A methionine in a loop of the target sits at the centre of this site, with charged residues of both signs nearby. The target is the small subunit of a bacterial acetolactate synthase, possibly a single domain of it, and the binder is an antibody Fv. All structures and outcomes here are predicted, not measured, and real binding may differ.

Target sequence: MNQYQLSVNAHYRPEILERILRVVRHRGFRVNAMTMGQPAEADAISIEMTVSSLRSVELLSVQLTKLMDVTSVQVK

Starting design: VH: QITLKESGPTLVKPTQTLTLTCTVSGFSLTRWGVHWIRQPPGKALEWLGVIYNKGQKYYNAAFMSRLTITKDNSKNQVVLTMNNMDPVDTATYYCARRGSGTTALGYWGQGTLVTVSS VL: DIQMTQSPSSLSASVGDRVTITCKASQDIDDVLAWYQQKPGKAPKLLIYDATNLETGVPDRFSGSGYGTDFTFTISSLQPEDIATYFCQQSLLNPMTFGQGTKLEIK

Computed backbone of the complex, before any changes:
């Protein structure tokens, strides 16, 4: 079981956190910790997550960037 | 007032490279992404790709091999480059920006028709 | 890719009629569905975003409903200026995809 830290940058919508977490769960990742920043100018938001899985985090990153609200995903 | 305007050639020969410029006003490219969409005559709109505020680029897989989107924040310009044009690429090309709070495209340029013909 | 299927492809109605257009997504898109109006030679104009929300400046005779895969666009009382082609669009996932359009004419 490997642990990863993700930085997800997105445009804020009320439902964005739910959508991100749904992708994370659907791809077989457990969320161990998370913080979400307040929306900035142009509704920009950053979500920091610690996740764990037996699966490749690169596959999760690709699926998260398919969401049109997500502008980037960085694996730390 | 938010505006986008496409400019570039209206006639391109097969195999040539298309370069279109979207000039924006009323918002900053350092804060908002710009999308490119095309519409072949009488057909549905096709999303081509997006360049986001920090330069992140995402392309429709169908066009990915021949499509490049770049920008110059200080010039308020977003540039579409599409290689190896074919007559099937004849379309009206639009640049657009999403609305606040939605991924729907609330702001569109007027579009520019590009004809690809020998 | 998420396929968007509109019905009908064309429609003829009288001024004052209630007009309904449907859109079906090939997979669940929650409410991330927009409706656009496009007149000949013009760019699309956003009417409705997130299935039900009226864009600023759009008359309230336009409305939308739906969630998941099945969506409906309604003009409560058709006006002469509503002659146009109407498109649905999903923007939940890359690539954004559009319906083929419904051409609306006045009898």
């Amino acid at each position: 079981m490997n642990q990863y830290q993700l930085s997800v940058n997105a445009h804020y919508r009320p439902e964005i956190l739910e959508r991100i977490l749904r992708v994370v769960r659907h791809r077989g990742f457990r969320v161990n910790a998370m913080t979400m920043g307040q929306p900035a100018e142009a509704d920009a938001i950053s979500i920091e997550m610690t996740v764990s899985s037996l699966r490749s985090v690169e596959l999760l990153s690709v699926q998260l960037t398919k969401l049109m609200d997500v502008t980037s995903v960085q694996v730390k | 007032q938010i505006t986008l305007k496409e400019s570039g050639p209206t006639l391109v020969k097969p195999t040539q490279t298309l370069t279109l410029t979207c000039t924006v006003s009323g918002f900053s490219l350092t804060r908002w992404g710009v999308h490119w969409i095309r519409q072949p005559p009488g057909k549905a709109l096709e999303w081509l790709g997006v360049i986001y505020n920090k330069g992140q680029k995402y392309y429709n897989a169908a066009f990915m091999s021949r499509l490049t989107i770049t920008k110059d924040n200080s010039k308020n310009q977003v540039v579409l480059t599409m290689n190896n044009m074919d007559p099937v690429d004849t379309a009206t090309y639009y640049c657009a920006r999403r609305g606040s709070g939605t991924t729907a495209l609330g702001y569109w340029g007027q579009g520019t028709l590009v004809t690809v013909s020998s | 890719d998420i396929q968007m299927t509109q019905s009908p492809s064309s429609l003829s109605a009288s001024v004052g009629d209630r007009v309904t257009i449907t859109c079906k997504a090939s997979q669940d898109i929650d409410d991330v569905l927009a409706w656009y109006q496009q007149k000949p030679g013009k760019a699309p104009k956003l009417l409705i975003y997130d299935a039900t929300n009226l864009e600023t400046g759009v008359p309230d005779r336009f409305s939308g409903s739906g969630y998941g895969t099945d969506f409906t666009f309604t003009i409560s009382s058709l006006q002469p200026e509503d002659i146009a082609t109407y498109f649905c669009q999903q923007s939940l996932l890359n690539p954004m995809t559009f319906g083929q359009g419904t051409k609306l004419e006045i009898k």

Numbering is sequential along each chain, with no antibody scheme. Binder residues are marked VH or VL, and unmarked residues belong to the target.

In the starting model, the methionine, M68, rests against VH W47, VH T103 and VL M96, while its backbone hydrogen-bonds with VH Y52 and VL L92. Aspartates in the VL loops face R13, E15, R19 and R22, and the VH loops reach H11, E41, D43, D69 and T71. Each variant is built on and compared with the incumbent, the best design so far.

## Variant 1: VL L92Y

Our model suggests that VL L92Y greatly hinders recognition of the target. Like the leucine, the tyrosine in CDR-L3 lies against R19 and makes a backbone hydrogen bond with M68, and it adds a hydrogen bond to R22. Elsewhere, VH R98 loses its salt bridge with D69. The larger ring may disturb the wider fit, since the local contacts do not explain so large a drop.

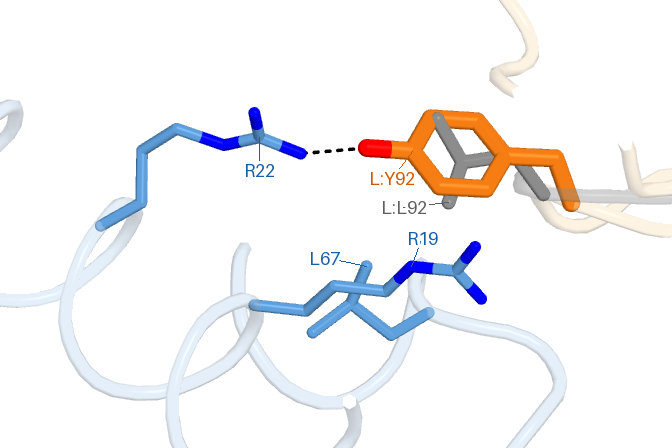
VL L92Y is shown with the old side chain in gray, the new one in orange and target R19, R22 and L67 in blue. These views use one predicted model apiece and draw its polar contacts as dashes; some don't hold up in repeat predictions, and the text doesn't count them.

## Variant 2: VH R98Y

Predicted affinity after VH R98Y stands far below that of the incumbent. The CDR-H3 arginine leans on H11 and pairs with D69, although it lies near the positive R13. With tyrosine, the model finds no reliable pose. A rigid, neutral ring probably cannot replace a flexible side chain that reaches an acidic partner.

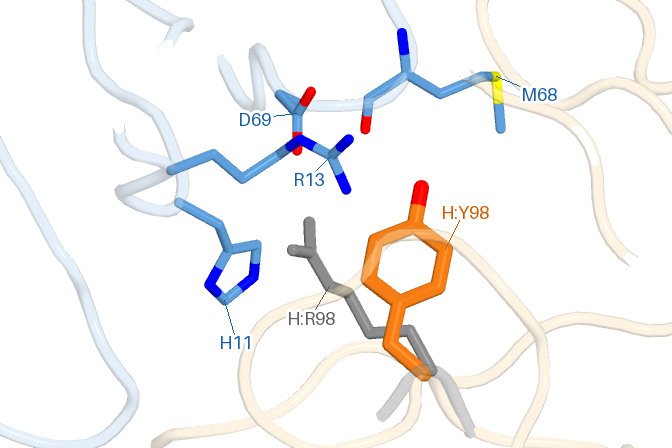
VH R98Y is laid onto the incumbent's pose beside target H11, R13, M68 and D69.

## Variant 3: VH Y58E, R98Y and S100Y

Computed for VH Y58E, VH R98Y and VH S100Y together: much weaker binding to the target. In the incumbent, VH Y58 in CDR-H2 contacts T65 and hydrogen-bonds to the T71 backbone, while VH S100 in CDR-H3 hydrogen-bonds to D43. The variant cannot be placed with confidence. VH R98Y is already damaging alone, so little can be inferred about its companions.

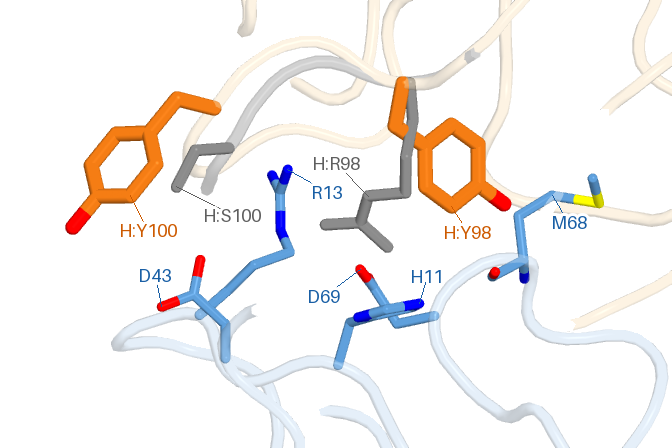
VH R98Y and VH S100Y are overlaid on the incumbent's pose with target H11, R13, D43, M68 and D69.

## Variant 4: VH R31S, W32G and G101D

For binding to the target, the combination of VH R31S, VH W32G and VH G101D is predicted to be very harmful. CDR-H1 gives up the arginine that pairs with E41 and the tryptophan that covers H11 and A42. CDR-H3 loses a glycine whose backbone hydrogen-bonds to R13. No dependable pose emerges, and the cost cannot be assigned to any one edit.

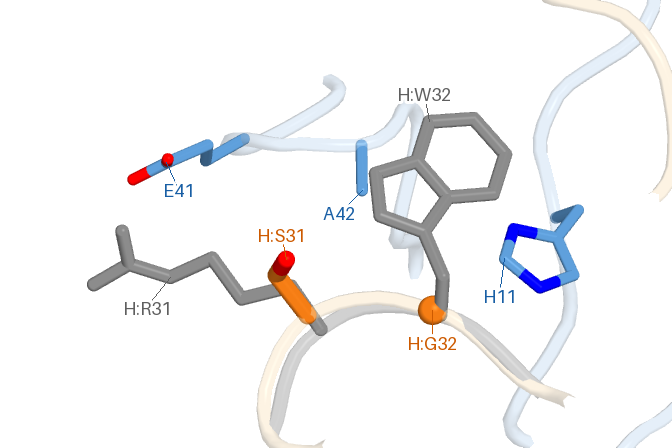
VH R31S and VH W32G are superimposed on the incumbent's pose near target H11, E41 and A42.

## Variant 5: VH Y52I

Our model suggests that VH Y52I severely impairs recognition of the target. This CDR-H2 tyrosine rests on T71 and hydrogen-bonds to the M68 backbone. Isoleucine is shorter and has no polar group to make that bond. This is a plausible cause, though the new pose is too uncertain to confirm it.

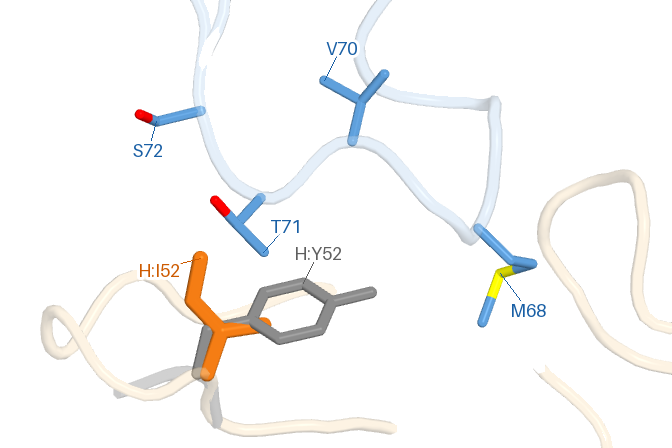
VH Y52I is laid onto the incumbent's pose next to target M68, V70, T71 and S72.

## Variant 6: VL V32D, L93Q and N94V

Modelled affinity after VL V32D, VL L93Q and VL N94V falls far below the incumbent's. The new CDR-L1 aspartate pairs with R19. In CDR-L3, VL Q93 keeps the contact with K66 but loses L67, while VL V94 retains the backbone bond to K66 and also meets M68. The pose shifts, parting VH W47 from M68 and moving the VH Y52 hydrogen bond from M68 to D69. A disturbed fit around the methionine may outweigh the new salt bridge.

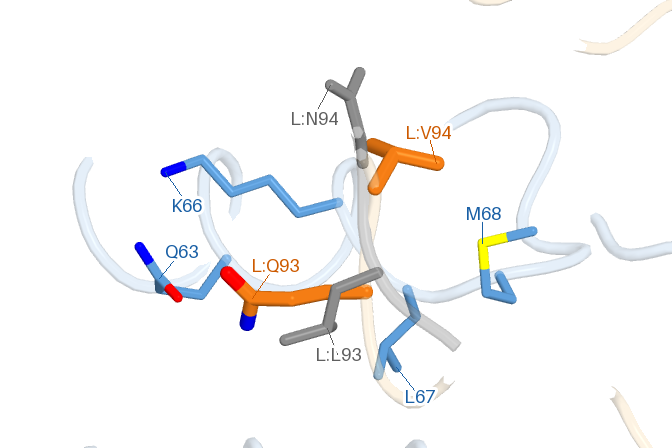
VL N94V and VL L93Q appear with target Q63, K66, L67 and M68.

## Variant 7: VH W32V and T103Q, VL V32Q

Computed for VH W32V, VH T103Q and VL V32Q: far weaker binding. The edits shrink the side chain over H11 and A42, lengthen the CDR-H3 residue against M68 and D69, and put glutamine where valine only grazes R13 and R19. Lost packing and crowding are both possible, but without a trustworthy pose the cause stays open.

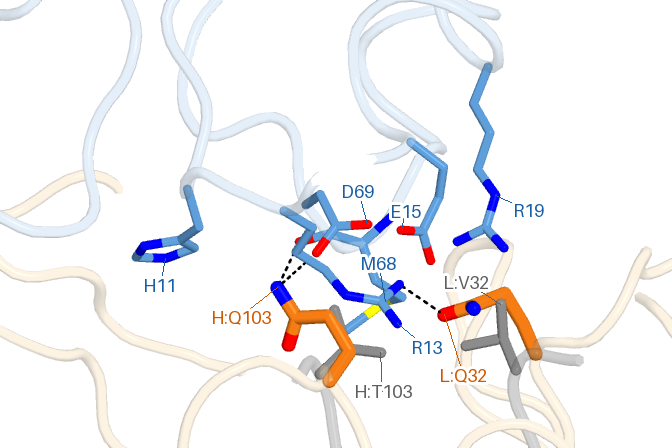
VH T103Q and VL V32Q are drawn with target H11, R13, E15, R19, M68 and D69.

## Variant 8: VL V32D

For binding to the target, VL V32D alone is predicted to be beneficial. Where valine makes only glancing contact, aspartate forms salt bridges with R13 and R19. A negative charge between these arginines apparently more than repays the lost hydrogen bonds from VH Y52 to M68 and from VH G101 to R13. The drop in variant 6 therefore points to its CDR-L3 edits, by themselves or in combination with this one. VL V32D is carried forward.

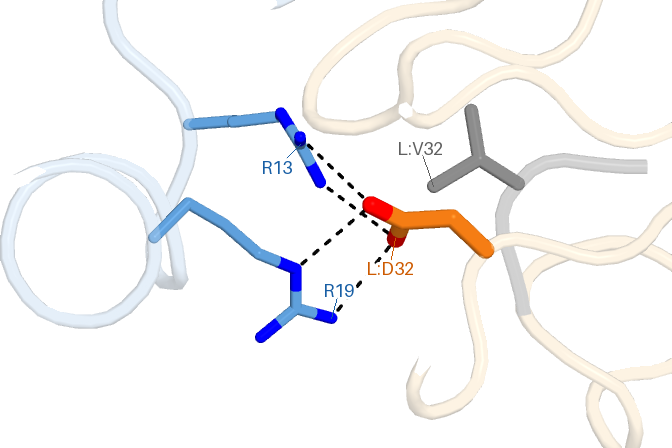
VL V32D is shown with target R13 and R19.

## Variant 9: VH R31F

Our model suggests that VH R31F strongly hinders recognition of the target. In this incumbent, the CDR-H1 arginine only brushes H11, E41, A42 and D43, and the phenylalanine variant has no reliable pose. A bulky ring may suit this acidic edge poorly, but such faint contacts do not explain the size of the loss.

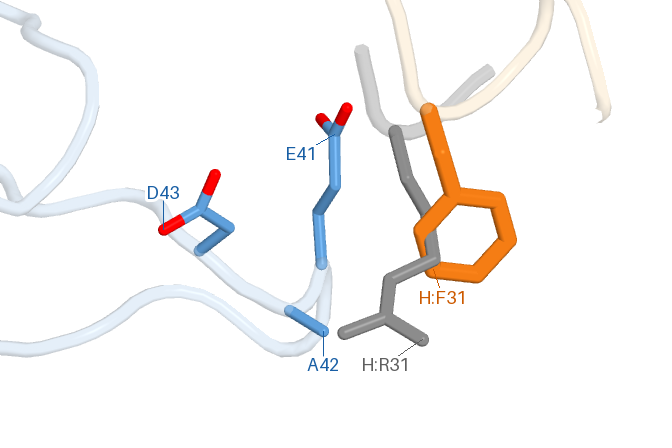
VH R31F appears beside target E41, A42 and D43.

## Variant 10: VL D31K

Predicted affinity after VL D31K stands above that of the incumbent. The CDR-L1 aspartate pairs with R19 but sits close to the negative E15. Lysine makes a salt bridge with E15 instead, at the price of approaching R13. Since VL D30 and VL D32 already serve R19, a positive charge here probably matches the mixed surface better. VH Y52 also regains its bond to M68, while VL D30 loses its pairing with R22. VL D31K joins VL V32D in the incumbent.

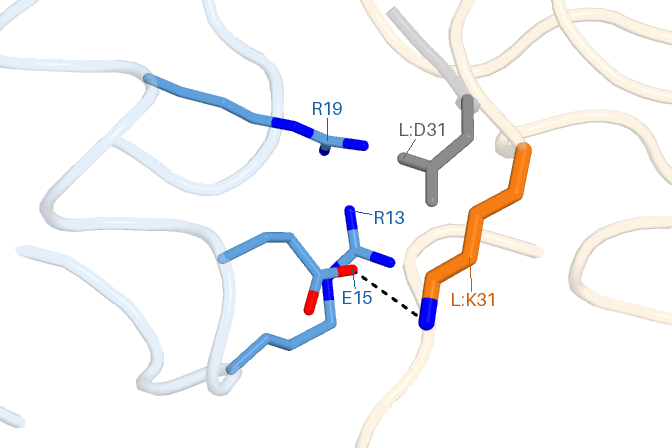
VL D31K is drawn with target R13, E15 and R19.

## Variant 11: VH R31I

Computed for VH R31I: essentially unaltered binding. In the current incumbent the arginine forms a salt bridge with E41, whereas isoleucine makes no lasting contact. That bridge therefore seems dispensable, and the phenylalanine result more likely reflects size or shape than lost charge. The incumbent keeps VH R31.

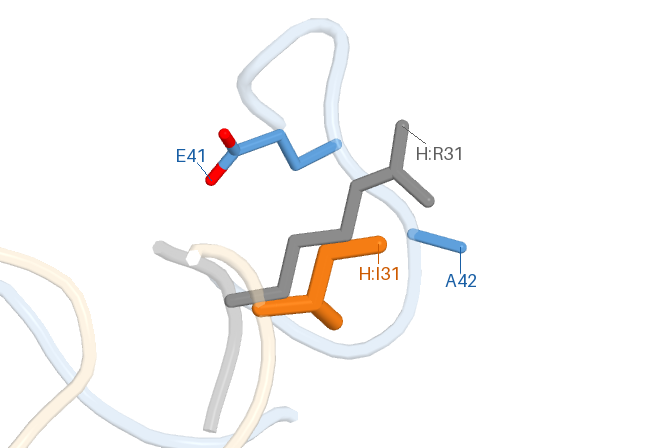
VH R31I is shown near target E41 and A42.

## Variant 12: VH W32Y and Q56G, VL D32V

For binding to the target, the set of VH W32Y, VH Q56G and VL D32V is expected to be harmful. Valine at VL 32 surrenders the salt bridges with R13 and R19. VH Y32 only skims H11 and D43, and VH G56 in CDR-H2 loses the glutamine's contact with S72. Undoing a favorable edit probably contributes, although the VH edits may share the cost.

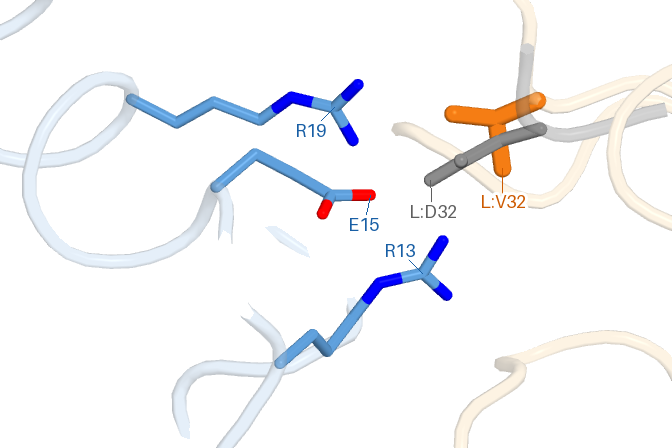
VL D32V appears with target R13, E15 and R19.

## Variant 13: VL N94P

Our model suggests that VL N94P sharply reduces recognition of the target. Proline touches K66 and M68, but the asparagine's backbone hydrogen bond with K66 is gone, consistent with proline's lack of an amide hydrogen. VH W47 also leaves M68, and VH Y52 loses its bond there. Both of those losses occur in variant 6 too, suggesting that a nonpolar residue at VL 94 may disturb how the methionine sits.

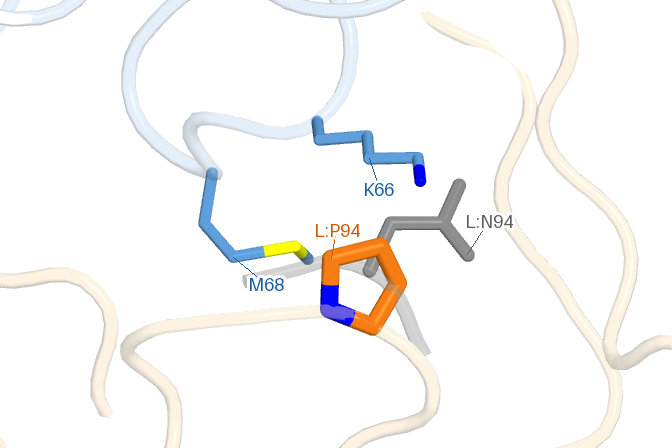
VL N94P is drawn beside target K66 and M68.

## Variant 14: VL K31E

Modelled affinity after VL K31E lies below the incumbent's. Glutamate behaves like the original aspartate, pairing with R19 while facing the like charge of E15. The salt bridge from VL D30 to R22 returns but does not appear to compensate. Both acids rank below lysine, which supports E15 as the more useful partner for this position.

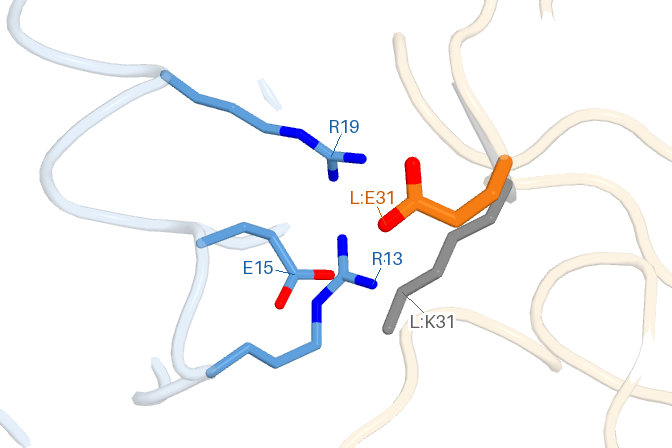
VL K31E is shown among target R13, E15 and R19.

## Variant 15: VH R98N

Computed for VH R98N: weaker binding to the target. The short, neutral asparagine hardly reaches H11 and loses the salt bridge with D69. Together with the tyrosine result, this suggests that arginine's length and charge are worth more than relief from the nearby R13.

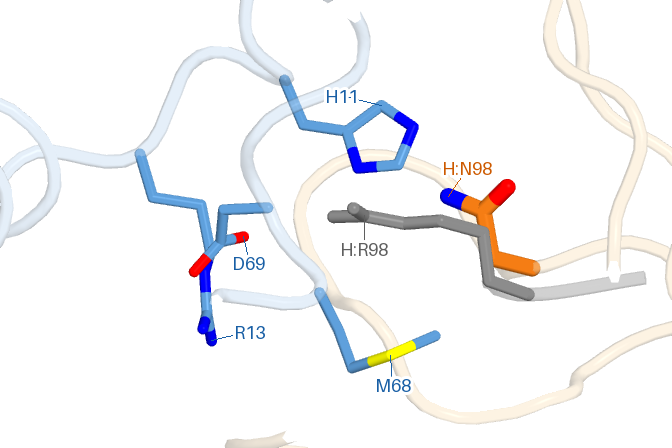
VH R98N appears with target H11, R13, M68 and D69.

## Variant 16: VL L92F

For binding to the target, VL L92F is predicted to be harmful. Phenylalanine keeps the leucine's contacts and adds one with L67, but VH W47 comes away from M68 and VL N94 no longer rests against K66. Both aromatic replacements gain a local contact yet rank lower, perhaps because their bulk unsettles other parts of the interface.

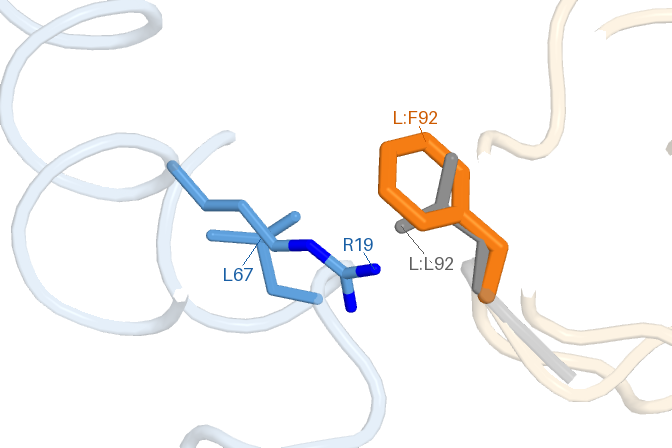
VL L92F is drawn next to target R19 and L67.

## Variant 17: VH T102W

Our model suggests that VH T102W greatly hinders recognition of the target. The CDR-H3 threonine scarcely meets R13, whereas tryptophan presses against Y12 and P14. The pose shifts, and the binder loses CDR-H1 packing against E41 and A42 along with the bond from VH Y52 to M68. The large ring seems to find room only by displacing the antibody.

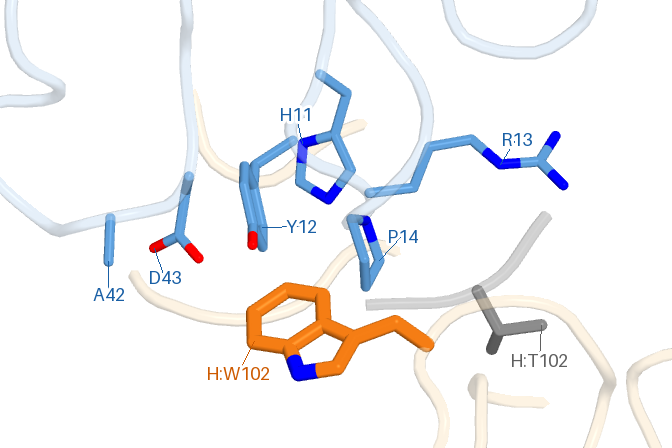
VH T102W is shown with target H11, Y12, R13, P14, A42 and D43.

## Variant 18: VH Y52R, Y58G and T103S

Predicted affinity after VH Y52R, VH Y58G and VH T103S stands above that of the incumbent. VH R52 preserves the tyrosine's contact with T71 and its hydrogen bond to the M68 backbone, a bond that an isoleucine side chain cannot make. VH G58 gives up T65 and T71, and VH S103 withdraws from M68. Meanwhile, VH R98 gains a hydrogen bond to H11 and a salt bridge with D43. The smaller side chains may let the loops settle more favorably, but no edit is isolated, and all three are carried forward.

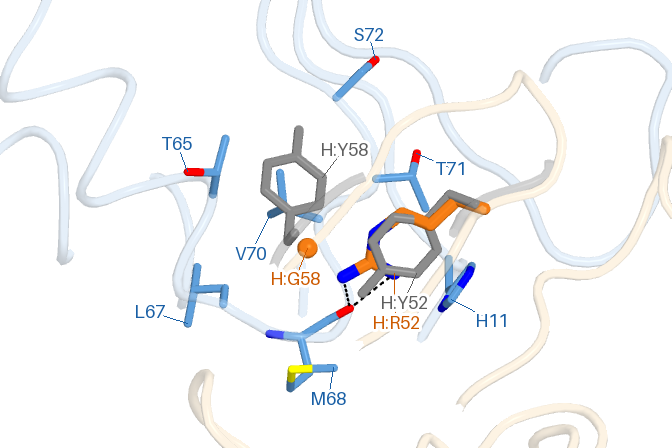
VH Y52R and VH Y58G appear with target H11, T65, L67, M68, V70, T71 and S72.

## The best design

Variant 18 is the best overall, ranking far above the start with a confidently predicted interface. It carries VH Y52R, VH Y58G, VH T103S, VL D31K and VL V32D.

Final design: VH: QITLKESGPTLVKPTQTLTLTCTVSGFSLTRWGVHWIRQPPGKALEWLGVIRNKGQKGYNAAFMSRLTITKDNSKNQVVLTMNNMDPVDTATYYCARRGSGTSALGYWGQGTLVTVSS VL: DIQMTQSPSSLSASVGDRVTITCKASQDIDKDLAWYQQKPGKAPKLLIYDATNLETGVPDRFSGSGYGTDFTFTISSLQPEDIATYFCQQSLLNPMTFGQGTKLEIK

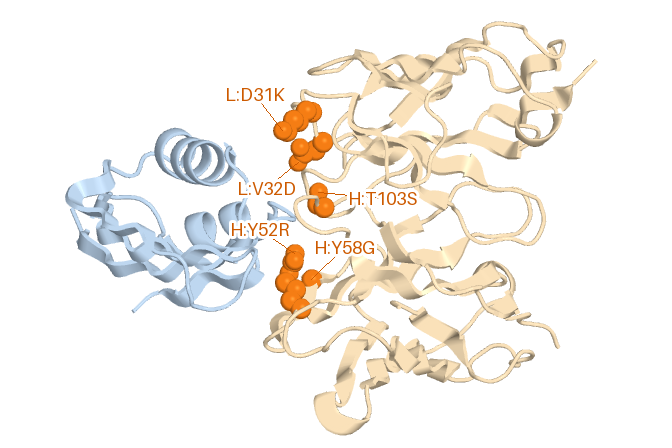
The whole final complex shows the target in pale blue and the binder in pale orange, with side chains that differ from the start as orange spheres.

## What this target wants

The predictions favor a binder that holds M68 between the nonpolar side chains of VH W47 and VL M96 and hydrogen-bonds to the target backbone around it. VL L92 and VL N94 bond through their own backbones to M68 and K66, while VL L93 covers L67. VH 52 appears to need a long hydrogen-bond donor, such as tyrosine or arginine.

The charged surface favors matching residue by residue. Aspartates at VL 30, VL 32 and VL 50 serve R13 and R19, while lysine at VL 31 answers E15. Arginine at VH 98 reaches H11 and an acidic partner, D69 or D43. Small residues at VH 58 and VH 103 are accommodated, at least alongside VH R52, and VH 31 tolerates isoleucine.

The predictions disfavor aromatic rings at VL 92, phenylalanine at VH 31, tryptophan at VH 102, isoleucine at VH 52, tyrosine or asparagine at VH 98, acids at VL 31 and proline at VL 94. Across these variants, they reward well-placed charge more than extra contacts gained through bulk.